Engineer: What are we binding, and how does the starting design sit on it? Here are the sequences.

Target, Ferredoxin-1 from Vibrio: MIHTVQIVPGDVQFEVTSGQTILSAVMSQNIAWPNRCRVGACGACLGKILQGDVSYDLEPVLSERERLEGWVFACLATPQSDIVLTLEG

Starting antibody Fv: VH: QVQLQQSGPGLVKPSQTLSLTCGISGDSITNGINILNWLRQSPSRGLEWLGRTVVYETIYNDYAVSMKSRITINPDTSRNQFSLQLNSVTPEDTAVYYCARDGYYPDTGRLGYFGVWGRGTLVTVSS VL: QSVLTQPPSASGTPGQRVTISCSGSSSNIGRLAVNWYQQVPGKPPKLLIYYDDRRPSGVSDRFSGSKSGTSASLAISGLQSEDEADYYCEALDSRLSEDVFGGGTKLTVL

A model of the two together, with the target as the first chain:
Amino acid sequence: MIHTVQIVPGDVQFEVTSGQTILSAVMSQNIAWPNRCRVGACGACLGKILQGDVSYDLEPVLSERERLEGWVFACLATPQSDIVLTLEG
Amino acid sequence: QVQLQQSGPGLVKPSQTLSLTCGISGDSITNGINILNWLRQSPSRGLEWLGRTVVYETIYNDYAVSMKSRITINPDTSRNQFSLQLNSVTPEDTAVYYCARDGYYPDTGRLGYFGVWGRGTLVTVSS
Amino acid sequence: QSVLTQPPSASGTPGQRVTISCSGSSSNIGRLAVNWYQQVPGKPPKLLIYYDDRRPSGVSDRFSGSKSGTSASLAISGLQSEDEADYYCEALDSRLSEDVFGGGTKLTVL
């Protein structure tokens, strides 16, 4: 399955293939995305989902409130649908 | 109380390899997630981040773009240490070298800044 | 040249308030946390301010941080002779995927 991720505001859109994280996809396509630890500990890679769902094979440190607000760790998250997200969170 | 102890030679000849070791006391680098950094400081370049090793279930390293061709950072979990090797040094590599471990932001529990520093090791590259 | 820009020096007299600026870009300060470090000669840097404006335990409330847009500022009120040190700002840069520092500001207390 291939899913699209759209970053708002702006025009950035990219594809994420099966088994890729969002961060892995942006790095392979030279799209800048903040990252530091890449293991879900630092929060540098956080984005906020406005539409869609993700899954995690390795569960990040997210509070229940953060999950409900739509925060996702791009370094660990695999899209389960097409995604609309923002880095302006 | 976590402390970092640096060791390694202070004088290295040009074209040789600079090798430094940083030991951690007061905590194990296999306890939770550890982000372990090398930095350096010189009058001409100021403070520079050189690279890090992330020690968790998966170990990976990141290096500054300017250093990638010459630098290696390795954790040694059995000795609770991590090392820096910088190949093919020149006098421009003369600096005080620091190891540092990431601290965490208390209000989020997340890692993010250089929380604990070694005392520094002056390394002079000269013939 | 450093990725983040600081004035190379600043000065003040005891009791005054001094500010030190740190200018970056949208790929670092504009999106990611800014940290500040104090360095007394002969010692390693020490964390002074984290996450833009927060003080670690043990740091005097005379030190404060702020951020607006792509710029950050460190303020020192009630200046004391022991505040004479070098001050560095730092942030992660998302384009470089590296931690980047300012060039440092040498603060002199007159």

Analyst: All structures and binding effects here are computed predictions, not laboratory measurements. Binder residues carry VH or VL, unprefixed residues are the target's, and numbering runs sequentially along each chain.

The Fv sits mainly on a target loop running from P34 to C42. There, R36 forms salt bridges with VH D102 and VL D99 while lying near the positive VH R52. CDR-H2 covers C37 to V39, and VH D62 pairs with R38. In CDR-H3, VH R110 and VH L111 meet A41, with the arginine also reaching E66 in a helix. VL R31, VL L32 and VL S94 gather around P34.

Engineer: Should VH R110Q + VL L32V be avoided?

Analyst: Yes, predicted binding drops. VH R110 lies against A41, C42 and F73, hydrogen-bonds to the V61 backbone and pairs with E66, while VL L32 touches P34. Glutamine cannot supply that salt bridge, but the edited design has no reliable pose, so its contacts are unknown. The start remains the baseline.

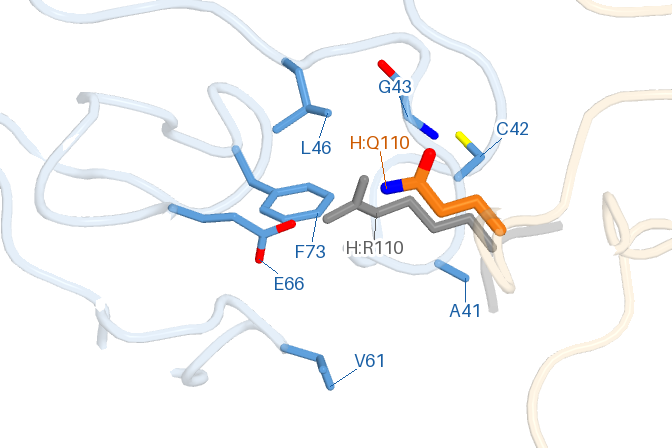
VH R110Q near target A41, C42, V61, E66 and F73, with the old side chain gray, the new one orange and target residues blue. The close-ups each come from a single predicted structure, whose polar contacts are dashed; the text goes by what most predictions agree on, which may be fewer bonds.

Engineer: Is VH R52P + VH Y60A + VH G112S bad news for binding?

Analyst: No, the prediction is neither good nor bad, so the baseline stays. None of the new residues keeps a steady hold on the target. VH Y60's hydrogen bonds to the C37 and R38 backbone disappear, as does the VH D62 salt bridge. Removing the positive charge beside R36 may compensate, as may VH Y63 settling against R36 and R38.

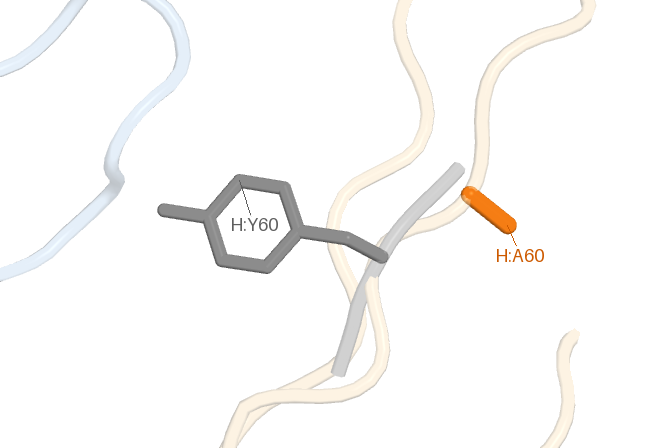
VH Y60A, with the old binder laid onto the new pose and no target residue close enough to draw.

Engineer: Is VL R31P + VL L92F + VL S94Y a downgrade from the baseline?

Analyst: No, it is predicted to be a lateral move, and it isn't carried forward. The aromatic rings cover more surface, with VL F92 adding N35 and VL Y94 adding A32 and W33. However, the proline gives up VL R31's contacts with P34 and L87, and VH Y56 leaves V39. Gains and losses may cancel.

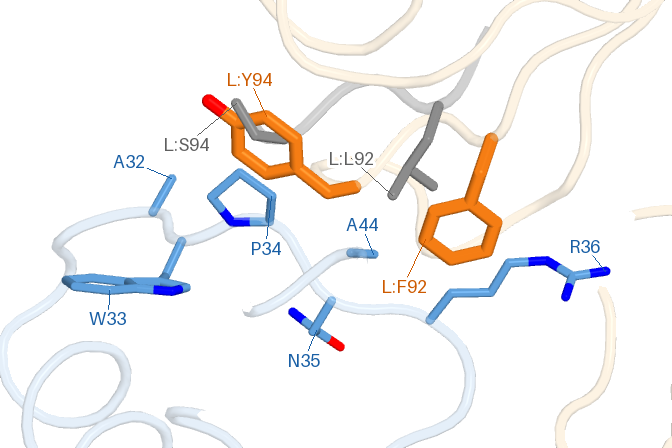
VL S94Y and VL L92F beside target A32 to R36 and A44.

Engineer: With VL S94Y alone, does the binder become less sticky?

Analyst: No, it is predicted to become stickier. Serine touches only P34, whereas tyrosine spans A32, W33 and P34. A broad ring suits this largely nonpolar patch, and the added coverage probably explains the gain. VL S94Y enters the baseline.

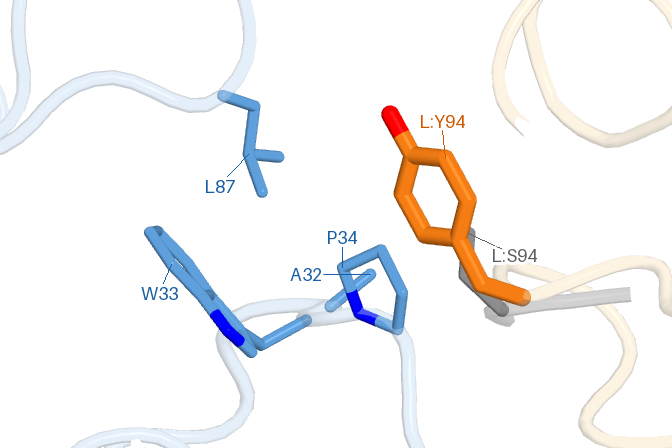
VL S94Y beside target A32, W33, P34 and L87.

Engineer: Would dropping VH R110L + VH F114Y from the panel mean missing a better binder?

Analyst: No, drop it; computed binding declines. Leucine touches A41 and C42 but loses F73, the V61 hydrogen bond and the E66 salt bridge. Either ring at VH 114 only grazes R36, so the missing arginine is the likelier cause.

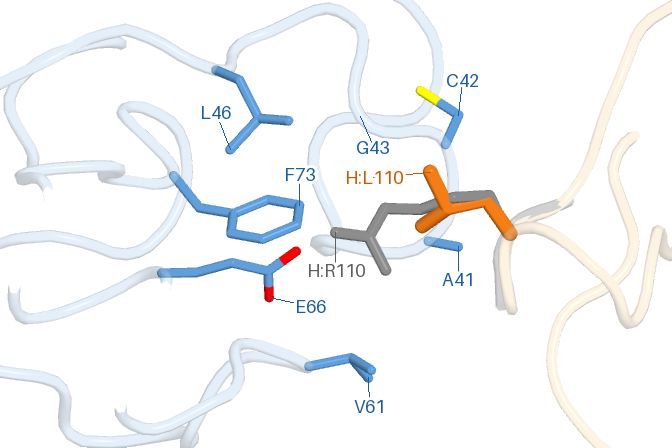
VH R110L near target A41, C42, V61, E66 and F73.

Engineer: With VH Y60S + VL L92I, is binding tightened or loosened?

Analyst: Loosened, by the look of the prediction. In the baseline, VH Y60 rests on C37 and R38 and hydrogen-bonds to the backbone from R36 to R38. The small serine bonds only to R38. VL I92 sits more firmly against R36 than the leucine does, but the pair is set aside.

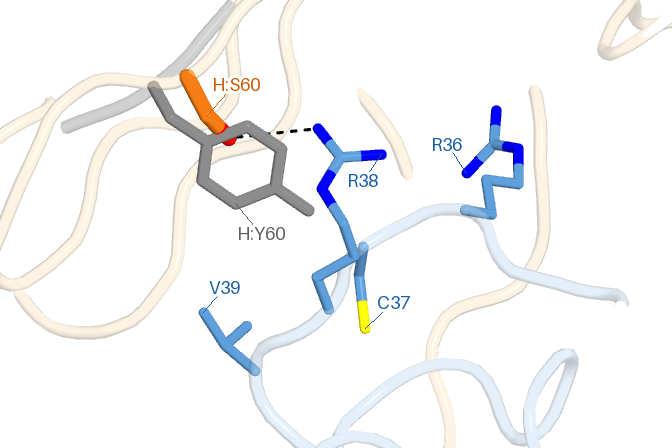
VH Y60S beside target R36, C37, R38 and V39.

Engineer: Should VH I35L + VH R52Y be avoided?

Analyst: Not necessarily; it's predicted to be neutral. VH L35 adds R36 to its C37 contact, and VH Y52 replaces a like-charge encounter with a hydrogen bond to the R36 backbone. Meanwhile, VH Y60 loses its own bond to that backbone and its packing on C37, so this may simply trade contacts. The baseline is unchanged.

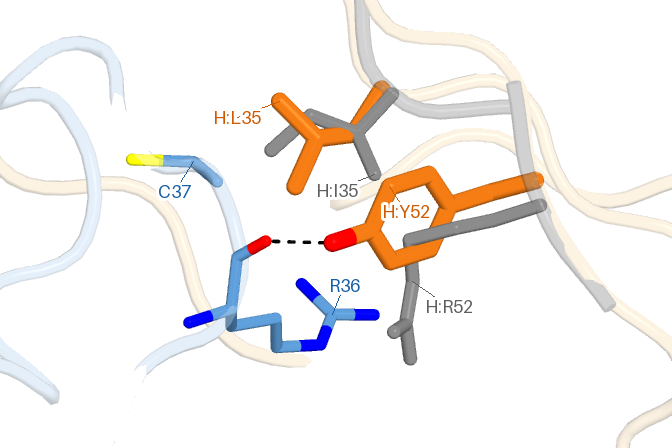
VH I35L and VH R52Y beside target R36 and C37.

Engineer: Is VH D102A bad news for binding?

Analyst: Yes, it's predicted to be bad news. Alanine removes a salt bridge to R36 and makes no lasting contact of its own. VL E90 picks up a salt bridge to R36, apparently without making up the loss. The aspartate stays.

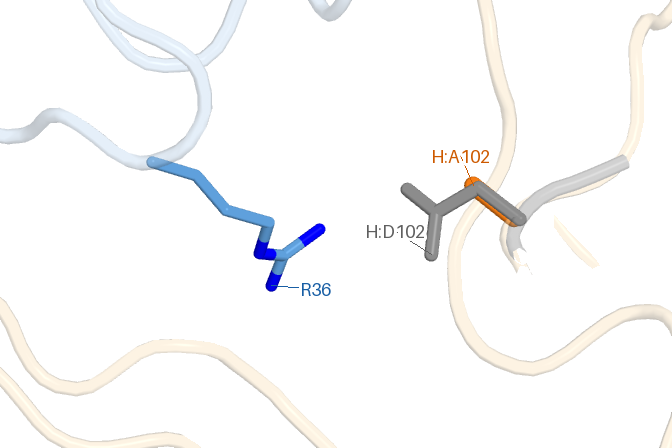
VH D102A beside target R36.

Engineer: Does VH G109V + VL D99Y count as a downgrade?

Analyst: Yes, a large predicted downgrade, so neither is kept. VH G109 skims A41, and VL D99 pairs with R36. Valine could restrict the loop's shape, and tyrosine replaces a charge with bulk, but the new pose is too uncertain to support either explanation.

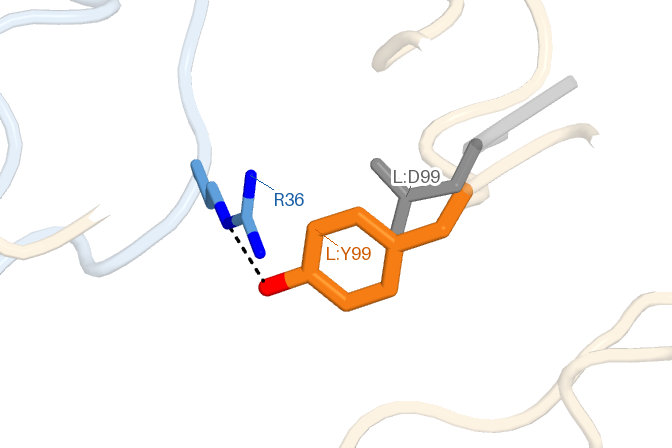
VL D99Y beside target R36.

Engineer: Does VL Y94E make the binder less sticky?

Analyst: Yes, less sticky in the prediction. Glutamate keeps P34 but loses A32 and W33, suggesting that a charged side chain is a poor substitute for the ring. VL R31 also loses P34 and its hydrogen bonds to the L46 and L87 backbones. The tyrosine stays.

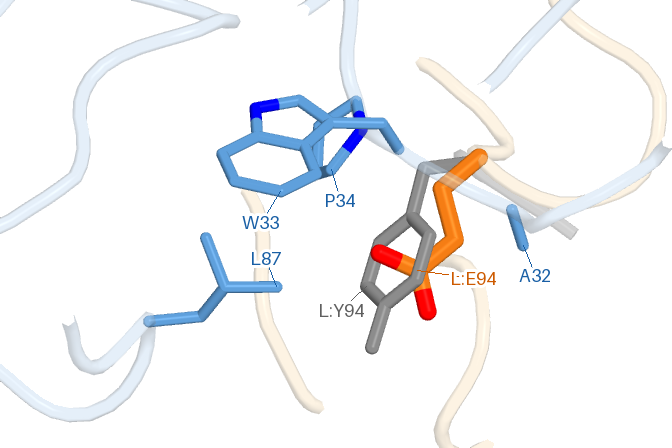
VL Y94E beside target A32, W33, P34 and L87.

Engineer: If I leave out VH Y60G + VL R31Q + VL Y94D, do I miss a better binder?

Analyst: No, leave it out; modelled binding declines. Glycine gives up VH Y60's hold on R36 to R38. VL Q31 merely brushes P34, without the arginine's bonds to the target backbone, and VL D94 loses A32 and W33. All three sites shed contacts, so the blame can't be assigned to one.

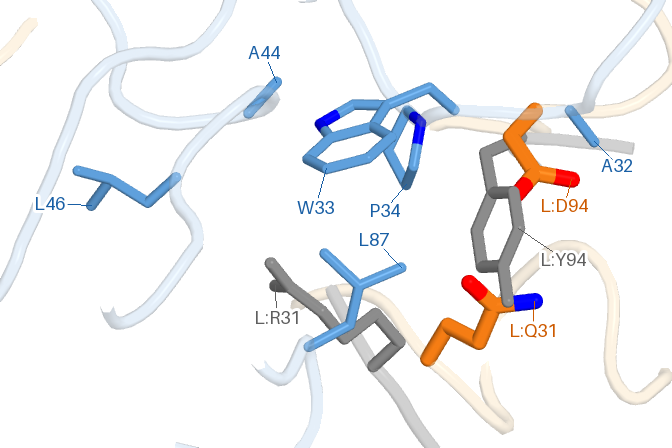
VL R31Q and VL Y94D near target A32, W33, P34, L46 and L87.

Engineer: Does VH Y60N + VH F114L + VL D99N tighten or loosen binding?

Analyst: It tightens it, going by the prediction, and all three edits join the baseline. The contacts don't readily explain why. VH N60 only grazes C37 to V39, VH L114 makes no steady contact, and R36 loses its salt bridges to both VL 99 and VH D102. In exchange, the charge of VH R52 no longer sits close to R36, VH V54 gains C37 and VH L111 gains C42.

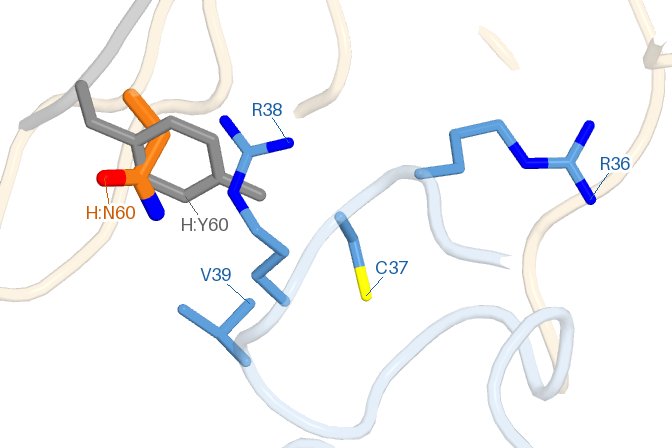
VH Y60N beside target R36, C37, R38 and V39.

Engineer: Should VH L111V be avoided?

Analyst: Yes, binding is expected to drop, so leucine stays. Valine keeps the backbone-to-backbone hydrogen bond with A41 and still touches A41 and C42, while the VH G112 backbone gains a bond to R36. The contacts therefore don't account for the decline, though a shorter, beta-branched side chain might fit less well.

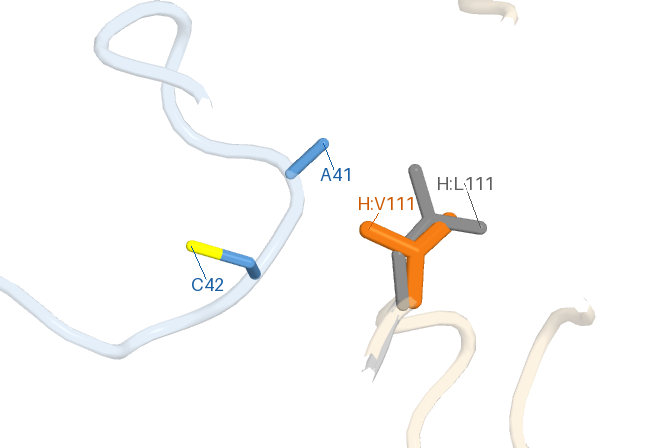
VH L111V beside target A41 and C42.

Engineer: Would VH Y56F + VH L111F be bad news?

Analyst: No, neither good nor bad as modelled. VH F56 still rests on V39, suggesting the hydroxyl matters little here. VH F111 keeps both the backbone bond and the packing with A41, though it loses C42. The baseline stands.

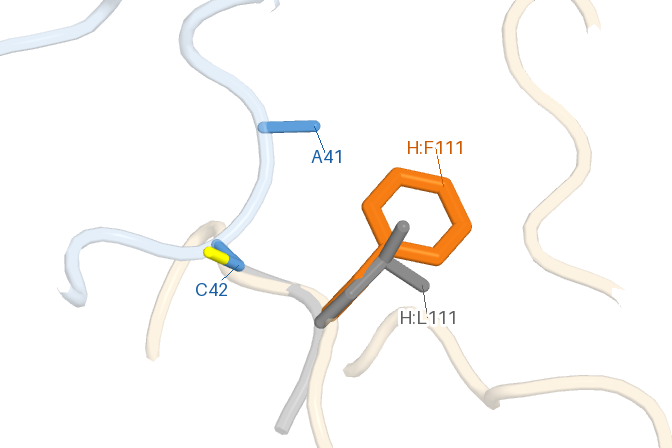
VH L111F beside target A41 and C42.

Engineer: Should VH N60I + VL N99E be considered a downgrade?

Analyst: No, it's a predicted upgrade and becomes the baseline. Isoleucine settles against R38, plausibly along the nonpolar stem of its side chain, and glutamate restores a salt bridge to R36. VH V54 also gains V39 and VH Y56 gains L58, although VH R52's charge is near R36 again. Either edit, or both, could supply the benefit.

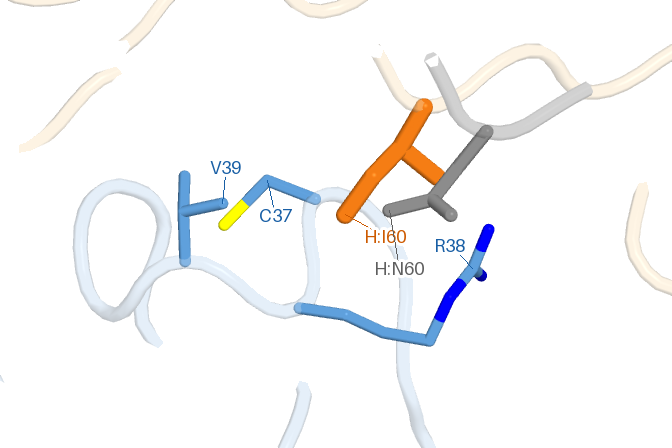
VH N60I beside target C37, R38 and V39.

Engineer: With VH R110Y + VL Y94S, does the binder become less sticky?

Analyst: Yes, it is predicted to be far less sticky, and both are set aside. VH Y110 lies against C42, G43, L46 and F73, but it loses A41 and V61 and offers E66 a hydrogen bond in place of a salt bridge. VL S94 gives up A32 and W33, undoing an earlier gain. Both edits plausibly contribute.

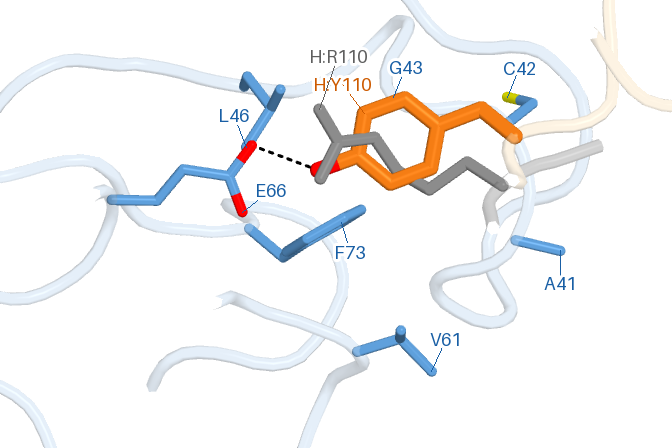
VH R110Y near target C42, G43, L46, V61, E66 and F73.

Engineer: Would dropping VH V54M + VL L32I cost us a better binder?

Analyst: No, drop it; predicted binding declines. Methionine keeps C37 but loses V39, and VH I60 comes away from R38, so compact valine may fit this stretch better. The contact at VL 32 also shifts from A44 to P34, which leaves the cause open.

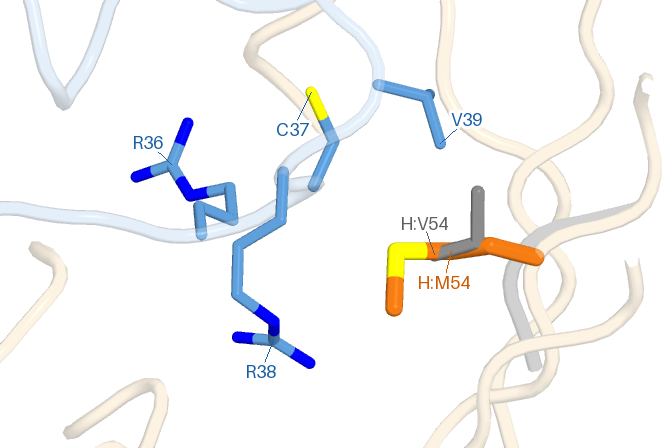
VH V54M beside target R36, C37, R38 and V39.

Engineer: With VH R110Q + VH L111N, is binding tightened or loosened?

Analyst: Greatly loosened, according to the prediction, so the baseline holds. Glutamine retains only C42, losing A41, V61, F73 and the E66 salt bridge. Asparagine preserves the backbone bond and packing with A41. That points toward the lost arginine, although a polar side chain at VH 111 may carry its own cost.

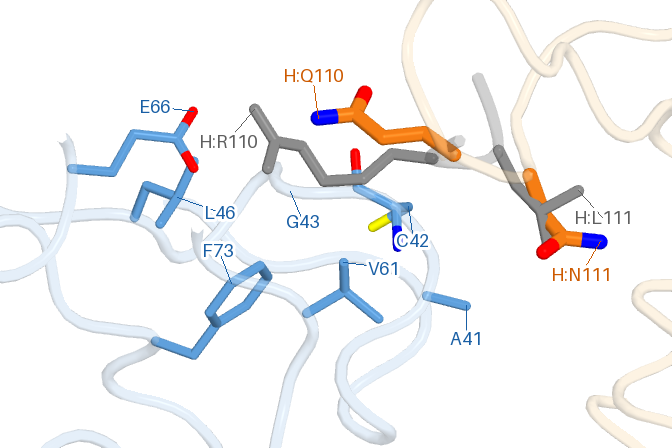
VH R110Q and VH L111N near target A41, C42, V61, E66 and F73.

Engineer: Which design comes out best overall?

Analyst: The one carrying VH Y60I + VH F114L + VL S94Y + VL D99E relative to the start. It is predicted to bind far better than the starting design, with a confidently modelled interface.

Its sequence is: VH: QVQLQQSGPGLVKPSQTLSLTCGISGDSITNGINILNWLRQSPSRGLEWLGRTVVYETIINDYAVSMKSRITINPDTSRNQFSLQLNSVTPEDTAVYYCARDGYYPDTGRLGYLGVWGRGTLVTVSS VL: QSVLTQPPSASGTPGQRVTISCSGSSSNIGRLAVNWYQQVPGKPPKLLIYYDDRRPSGVSDRFSGSKSGTSASLAISGLQSEDEADYYCEALDYRLSEEVFGGGTKLTVL

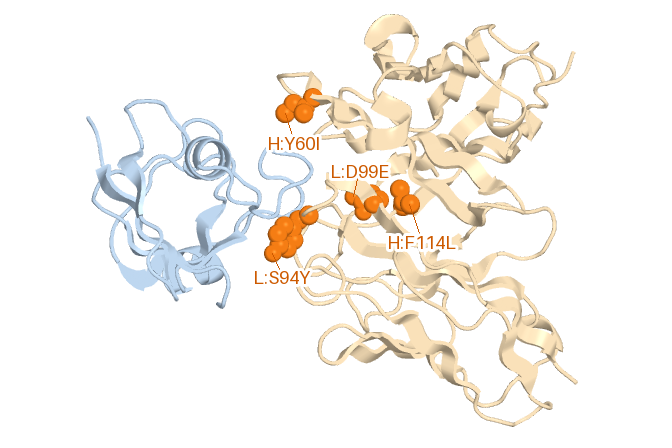
The whole final complex, with the target pale blue, the binder pale orange and side chains that differ from the start as orange spheres.

Engineer: So what does this target want from a binder?

Analyst: The predictions favor tyrosine at VL 94, spread across A32, W33 and P34, which is the one gain traced to a single edit. They also favor arginine at VH 110, whose length and charge let it pack on C42 and F73, bond to the V61 backbone and pair with E66. Every design replacing it fares worse, though each includes a second edit. Beside it, VH 111 holds A41 through a backbone bond, with leucine suitable and phenylalanine apparently tolerated.

Along R36 to V39, the favored combination is glutamate at VL 99 facing R36, isoleucine at VH 60 and aspartate at VH 62 facing R38, and valine at VH 54 and a ring at VH 56 against V39. Aspartate at VH 102 is worth keeping, although its salt bridge is absent from the final interface.

The predictions argue against serine or acidic residues at VL 94, valine at VH 111, alanine at VH 102, and VH G109V + VL D99Y together. They also caution against judging by polar contacts alone, since one design gives up both R36 salt bridges and is still predicted to bind better.